# Editing a nanobody against Bacillus Prp

The target is the ribosomal processing cysteine protease Prp from Bacillus.

Target sequence: MIKVSIYKDSDERITSFLVQGHAQFAEPGQDIVCAGVSAVSIGSINAVEELLGIELPVEQRGGGGYLRCTVPNLEDKAMDEKLQLLIRSMISSLESIEREYHSYIKITYHM

Starting nanobody, numbered sequentially: QVQLVESGGGLVQPGRSLRLSCAASGYSIKYYIMAWYRQAPGKQRELVASIKYRGRTNYADSVKGRFTISRDNGKNTVYLQMNSLKPEDTAVYYCNVVRLDYWGQGTQVTVSS

Here is the predicted structure of the unmutated complex.
């Protein structure tokens, strides 16, 4: 089971996300979901860098299966809106994976 | 709007060193990928060095081993240490946020005997 935790503030802004799960020797459905979640999550972090020129704070633990990303609240509000849009796009993609593979991924939201 | 002010340029002999500074005001540049560019007369502006939030750097081949980009987020400032300067390094040097069109005034570096 891959677990995705989405953290929001009182204004519905995304403040961080956490991806956890074990990919080693998983069932075939688990392997597909792990690859999809990694592509979407890491790809979105990279897109923020390439499109906005912002490097997000990321914590990864050795051996894989743990990715924590902080989404800072930028003082440039136009840029902050673009950052939030890219992160919401990532979440939309993860939700699409969850709808198709609900036995292998669970998304939770924390206020 | 962020305002970027470059300083530290000057006239120096070949082989000498200079340290450029880029002071940002308006808002924090902490999470932004910052870069130094340079433009010699009659030439296009080129990327010299870039630095990310966590300190990962990239350099143009022509300056590798001689120039070092660094940042001090507490001072909202980016630096370019330029060692072993050559006449080919003569240019106006600009600091900018990568992927955004924020340009400072630039600082002139002239390497000549």

Nothing here is measured: every structure and every effect on binding is a model's prediction.

## 1. Position 53

Where does a mutant with arginine in place of Tyr53 land relative to the working design, initially the starting nanobody?

On par in predicted binding, so tyrosine stays. Both CDR2 residues lie against the target's Glu55 and Pro57 and hydrogen-bond to Glu55 through their backbone. Arginine adds a bond to Glu55's backbone, but the binder's Arg54 loses one to target Val58, perhaps cancelling the gain.

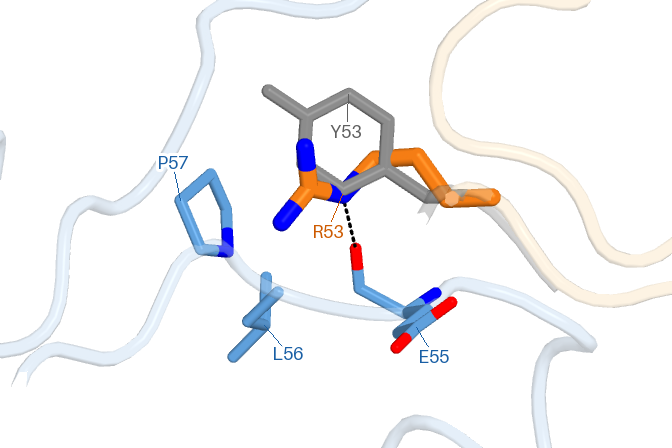
Arginine (orange) in place of Tyr53 (gray), with target Glu55, Leu56 and Pro57 (blue). These views use one predicted model apiece and draw its polar contacts as dashes; only those that persist from model to model count as bonds in the text.

## 2. Position 52

With histidine in place of Lys52, does the nanobody bind less well?

Yes, far less well, the model predicts. This CDR2 lysine forms a salt bridge with Glu49 on a target helix. Histidine, shorter and mostly uncharged, keeps only the contact with target Glu55. The binder's Arg56 takes over the bridge, apparently without making up for losing Glu49 at this position.

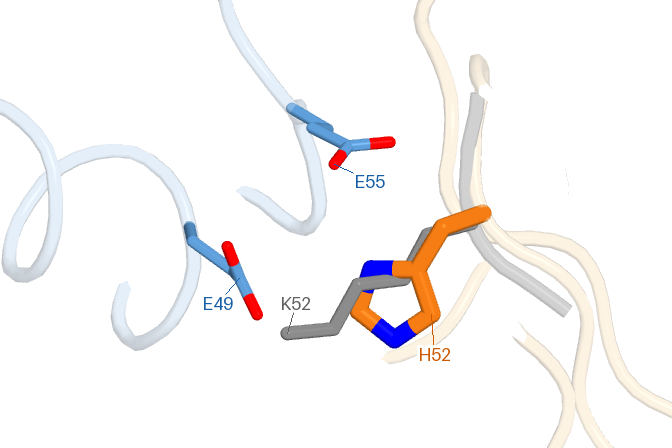
Histidine in place of Lys52, with target Glu49 and Glu55.

## 3. Positions 26 and 31

Is a mutant with tyrosine in place of Gly26 and lysine in place of Tyr31 a stronger or weaker binder?

Far weaker, by prediction. In CDR1, Gly26 only grazes the target's Glu75, while Tyr31 rests on its Pro57 and Pro72. The mutant has no reliable modelled placement, so its contacts are unknown and neither edit can be singled out.

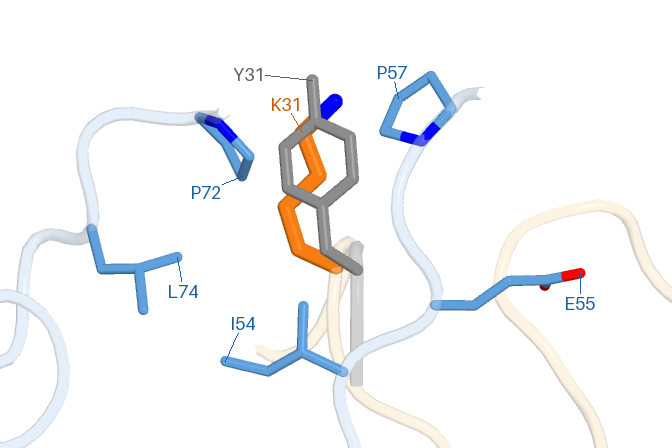
Lysine in place of Tyr31, with target Ile54, Glu55, Pro57, Pro72 and Leu74.

## 4. Position 31

Is binding enhanced by asparagine in place of Tyr31?

No, predicted binding is greatly diminished. Asparagine keeps the backbone bond to target Glu55 and the contact with Pro72, but trades Pro57 for Leu74. Aromatic rings stack well on prolines, and a small polar amide probably cannot cover both.

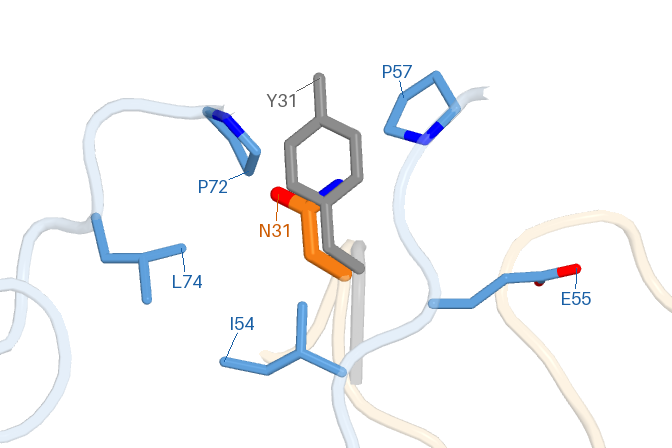
Asparagine in place of Tyr31, with target Ile54, Glu55, Pro57, Pro72 and Leu74.

## 5. Position 99

Hypothetically, would lysine in place of Arg99 make binding worse or better?

Better, in the prediction, and this mutant becomes the working design. Both CDR3 residues hydrogen-bond to the backbone of target Glu50 and touch Glu50 and Gly53. Lysine also meets Leu52, and the binder's Lys52 settles against target Glu49. The slimmer tip may suit this helix end, though arginine also reaches Leu52 in mutant 1.

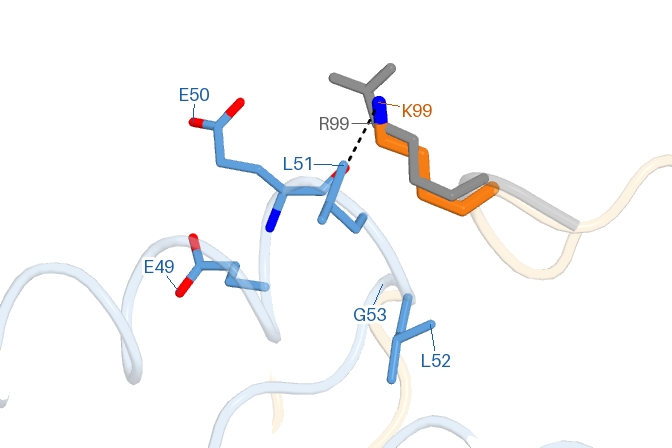
Lysine in place of Arg99, with target Glu49 through Gly53.

## 6. Positions 29 and 54

Briefly, what do leucine in place of Ile29 and serine in place of Arg54 do for binding?

They improve it, as modelled, and both are carried forward. Neither residue at CDR1 position 29 steadily touches the target. In CDR2, serine keeps the backbone bond to target Glu55 and adds another hydrogen bond to it, giving up arginine's packing there and its bond to Val58. A short hydroxyl plausibly suits the glutamate, but the edits' contributions cannot be separated.

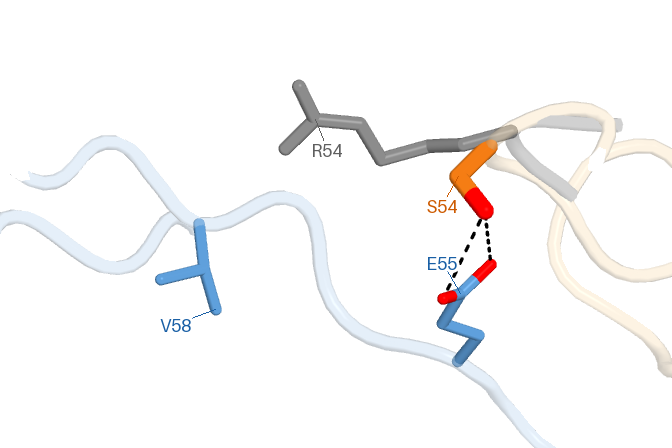
Serine in place of Arg54, with target Glu55 and Val58.

## 7. Positions 33 and 99

Where do asparagine in place of Ile33 and arginine in place of Lys99 leave the nanobody?

Far below the working design in predicted binding. CDR1's Asn33 keeps the backbone bond to target Gly53 but exchanges isoleucine's packing against Glu49 and Gly53 for a hydrogen bond to Glu49. Arg99 forms a salt bridge with target Glu50, abandoning its backbone, Leu52 and Gly53. New polar contacts seem poor compensation for lost packing, though either edit could be responsible.

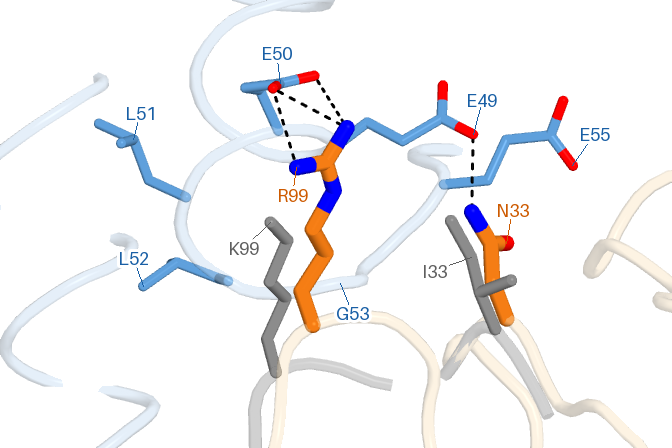
Asparagine in place of Ile33 and arginine in place of Lys99, with target Glu49 through Gly53 and Glu55.

## 8. Positions 54 and 99

With arginine in place of Ser54 and arginine in place of Lys99, does the nanobody bind less well?

Yes, less well in the model. Arg54 spreads over target Glu55, Pro57 and Val58 but lacks serine's extra bond to Glu55. Arg99 keeps the Glu50 backbone bond and touches target Glu50 through Gly53. Broader contact does not help here, perhaps because bulky, flexible side chains are costly to hold still.

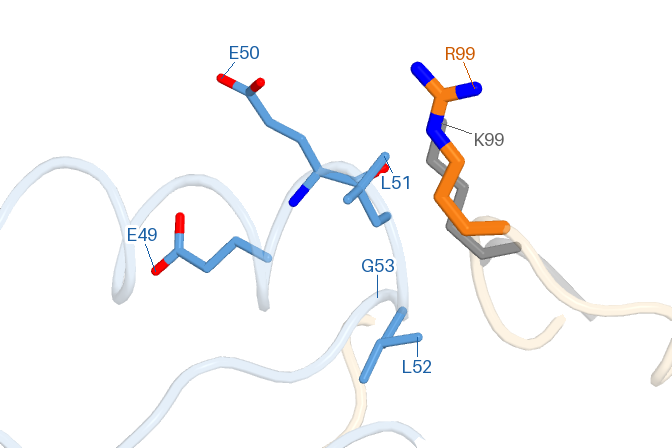
Arginine in place of Lys99, with target Glu49 through Gly53.

## 9. Position 32

Does histidine in place of Tyr32 make a stronger or weaker binder?

Neither: predicted binding is about level, and tyrosine stays. Both CDR1 rings lean on Ile54 in a target loop, suggesting that a smaller flat ring suffices.

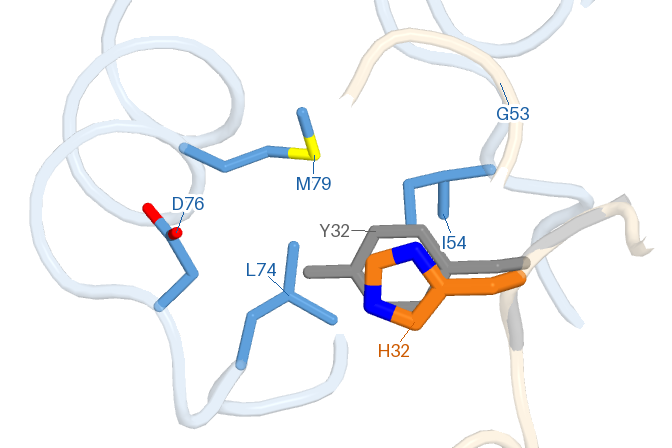
Histidine in place of Tyr32, with target Gly53, Ile54, Leu74, Asp76 and Met79.

## 10. Position 56

Is binding enhanced by histidine in place of Arg56?

No, it is predicted to be essentially unaltered, and the edit is dropped. This CDR2 arginine only brushes target Glu55, and histidine makes no lasting contact, so little seems at stake.

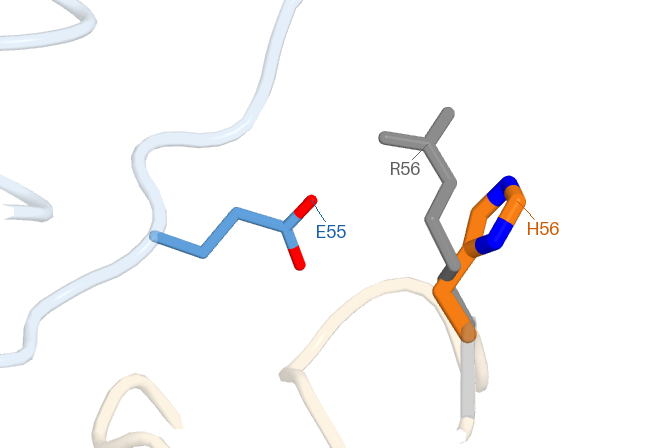
Histidine in place of Arg56, with target Glu55.

## 11. Position 32

Would lysine in place of Tyr32 make binding worse or better?

Worse, according to the model. Lysine merely skims target Gly53, Ile54 and Leu74. The binder's Tyr27 and Ser28 also lose target Glu75, and Tyr53 loses its packing against Glu55. A ring seated on hydrophobic Ile54 probably steadies these loops better than a flexible, charged chain.

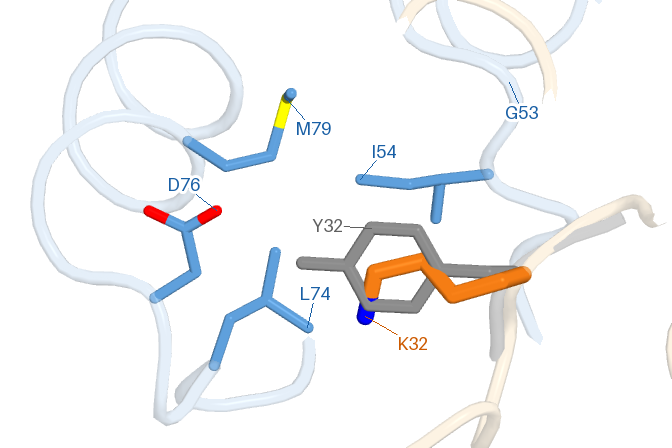
Lysine in place of Tyr32, with target Gly53, Ile54, Leu74, Asp76 and Met79.

## 12. Position 26

In short, how does valine in place of Gly26 affect binding?

It has no appreciable predicted effect, so glycine stays. Both residues scarcely reach target Glu75, so the added hydrophobic bulk presumably has little to rest on.

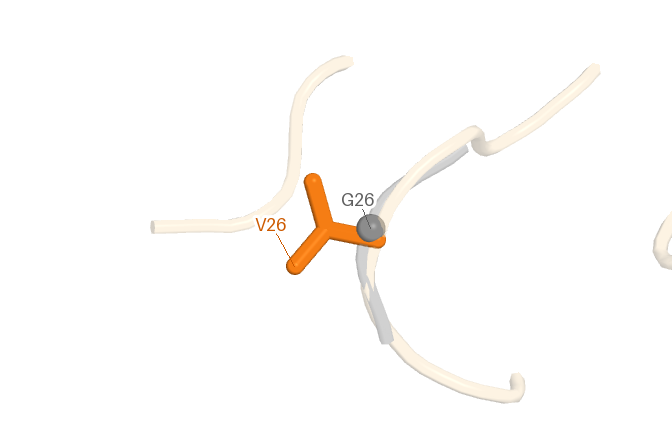
Valine in place of Gly26, with no target residue near enough to draw.

## 13. Positions 52 and 99

Where does a mutant with phenylalanine in place of Lys52 and arginine in place of Lys99 land?

About level with the working design in predicted binding, and neither edit is kept. Phenylalanine loses the salt bridge but, unlike histidine, lies against both target Glu49 and Glu55, while the binder's Arg56 forms salt bridges to both. Arg99 retains the Glu50 backbone bond. Packing and a neighbour's charge may together replace Lys52, although the paired edits could mask each other.

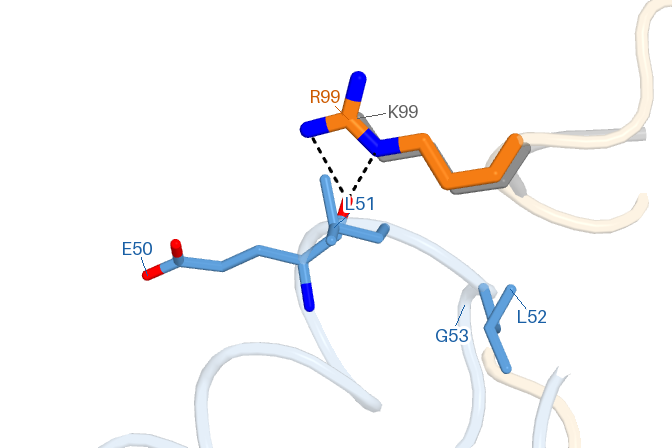
Arginine in place of Lys99, with target Glu50 through Gly53.

## 14. Position 99

With leucine in place of Lys99, does the nanobody bind less well?

Yes, it is expected to bind far less well. The modelled nanobody docks differently, with leucine against target Val19, Ser38, Ile42 and Leu67. Leucine's side chain cannot donate the hydrogen bond that lysine and arginine offer Glu50's backbone, which likely helps anchor the original arrangement.

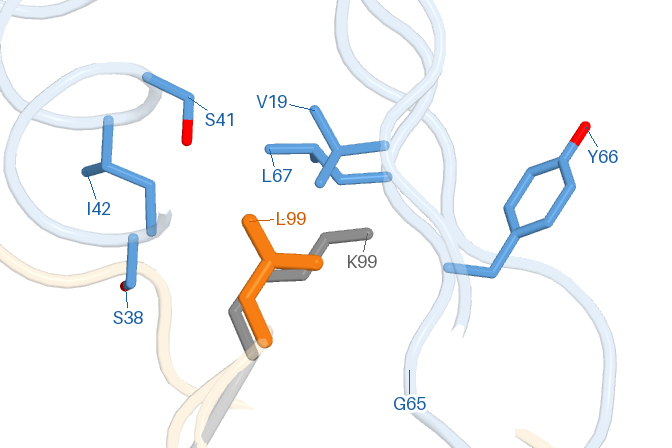
Leucine in place of Lys99, with the old binder laid onto the new pose, near target Val19, Ser38, Ile42 and Leu67.

## 15. Position 33

Is a mutant with tyrosine in place of Ile33 a stronger or weaker binder?

Weaker, as computed. Tyrosine preserves isoleucine's contacts with target Glu49 and Gly53, but the binder's Lys99 loses its bond to target Glu50 and its contact with Leu52. The larger ring may crowd that anchor out of position.

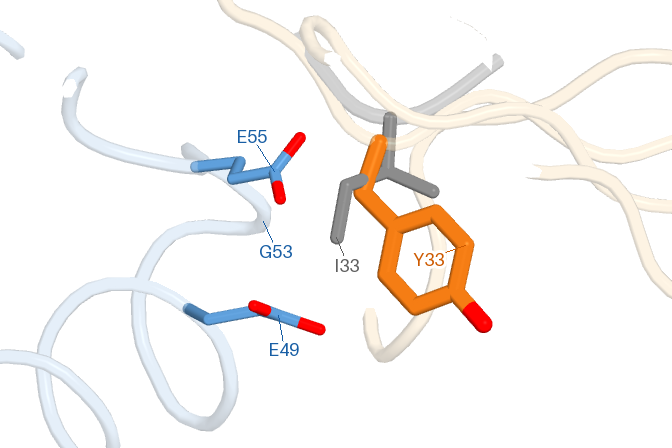
Tyrosine in place of Ile33, with target Glu49, Gly53 and Glu55.

## 16. Position 56

Is binding enhanced by glutamine in place of Arg56?

No, the prediction is essentially unchanged, and arginine stays. Like histidine, glutamine gives up the faint touch on target Glu55. The charge here appears dispensable while the binder's Lys52 pairs with target Glu49.

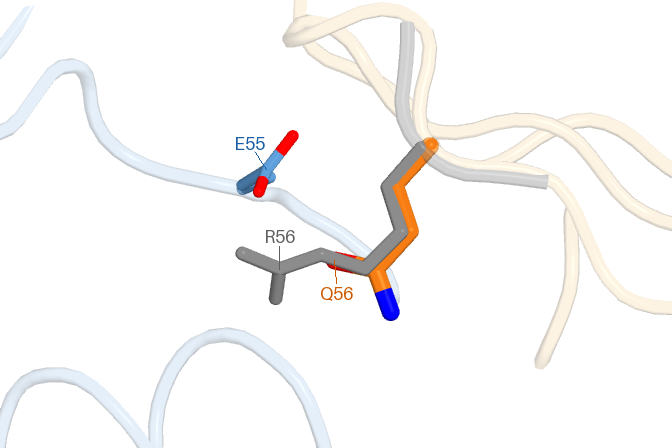
Glutamine in place of Arg56, with target Glu55.

## 17. Position 28

Hypothetically, would histidine in place of Ser28 make binding worse or better?

Better, the model predicts, and the edit is kept. This CDR1 serine bonds to Glu75, in a target loop, only through its backbone. Histidine retains that bond, adds another and lays its ring against the glutamate, which probably explains the gain. The binder's Leu100 also regains target Met79, but does so in unimproved mutants too.

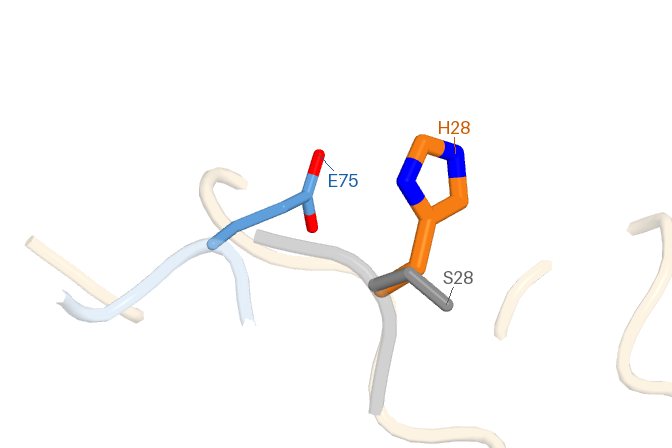
Histidine in place of Ser28, with target Glu75.

## What this target wants

The best design carries His28, Leu29, Ser54 and Lys99, and is predicted to bind far better than the starting nanobody, with a confidently modelled interface.

Its sequence: QVQLVESGGGLVQPGRSLRLSCAASGYHLKYYIMAWYRQAPGKQRELVASIKYSGRTNYADSVKGRFTISRDNGKNTVYLQMNSLKPEDTAVYYCNVVKLDYWGQGTQVTVSS

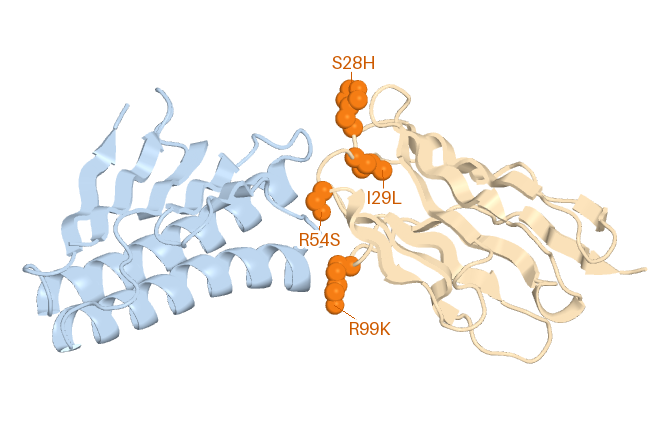
The final complex, with the target pale blue, the binder pale orange and the changed side chains as orange spheres.

Along the target's Glu49 to Gly53 stretch, the predictions favor lysine at binder position 99 to bond with Glu50's backbone, compact hydrophobic isoleucine at 33, and a residue at 52 that reaches Glu49, as lysine does. Along the target's loops, they favor tyrosine at binder position 31 across Pro57 and Pro72, a ring at 32 on Ile54, and histidine at 28 against Glu75. Serine at 54, beside target Glu55, is favored too, though never tested alone. Binder positions 26, 53 and 56 tolerate the single edits tried.

The predictions argue against shrinking the binder's Tyr31 to asparagine, or placing lysine at 32, tyrosine at 33, histidine at 52 or leucine at 99. Although the site is acidic, they favor well-placed hydrogen bonds and close packing over simply adding arginines.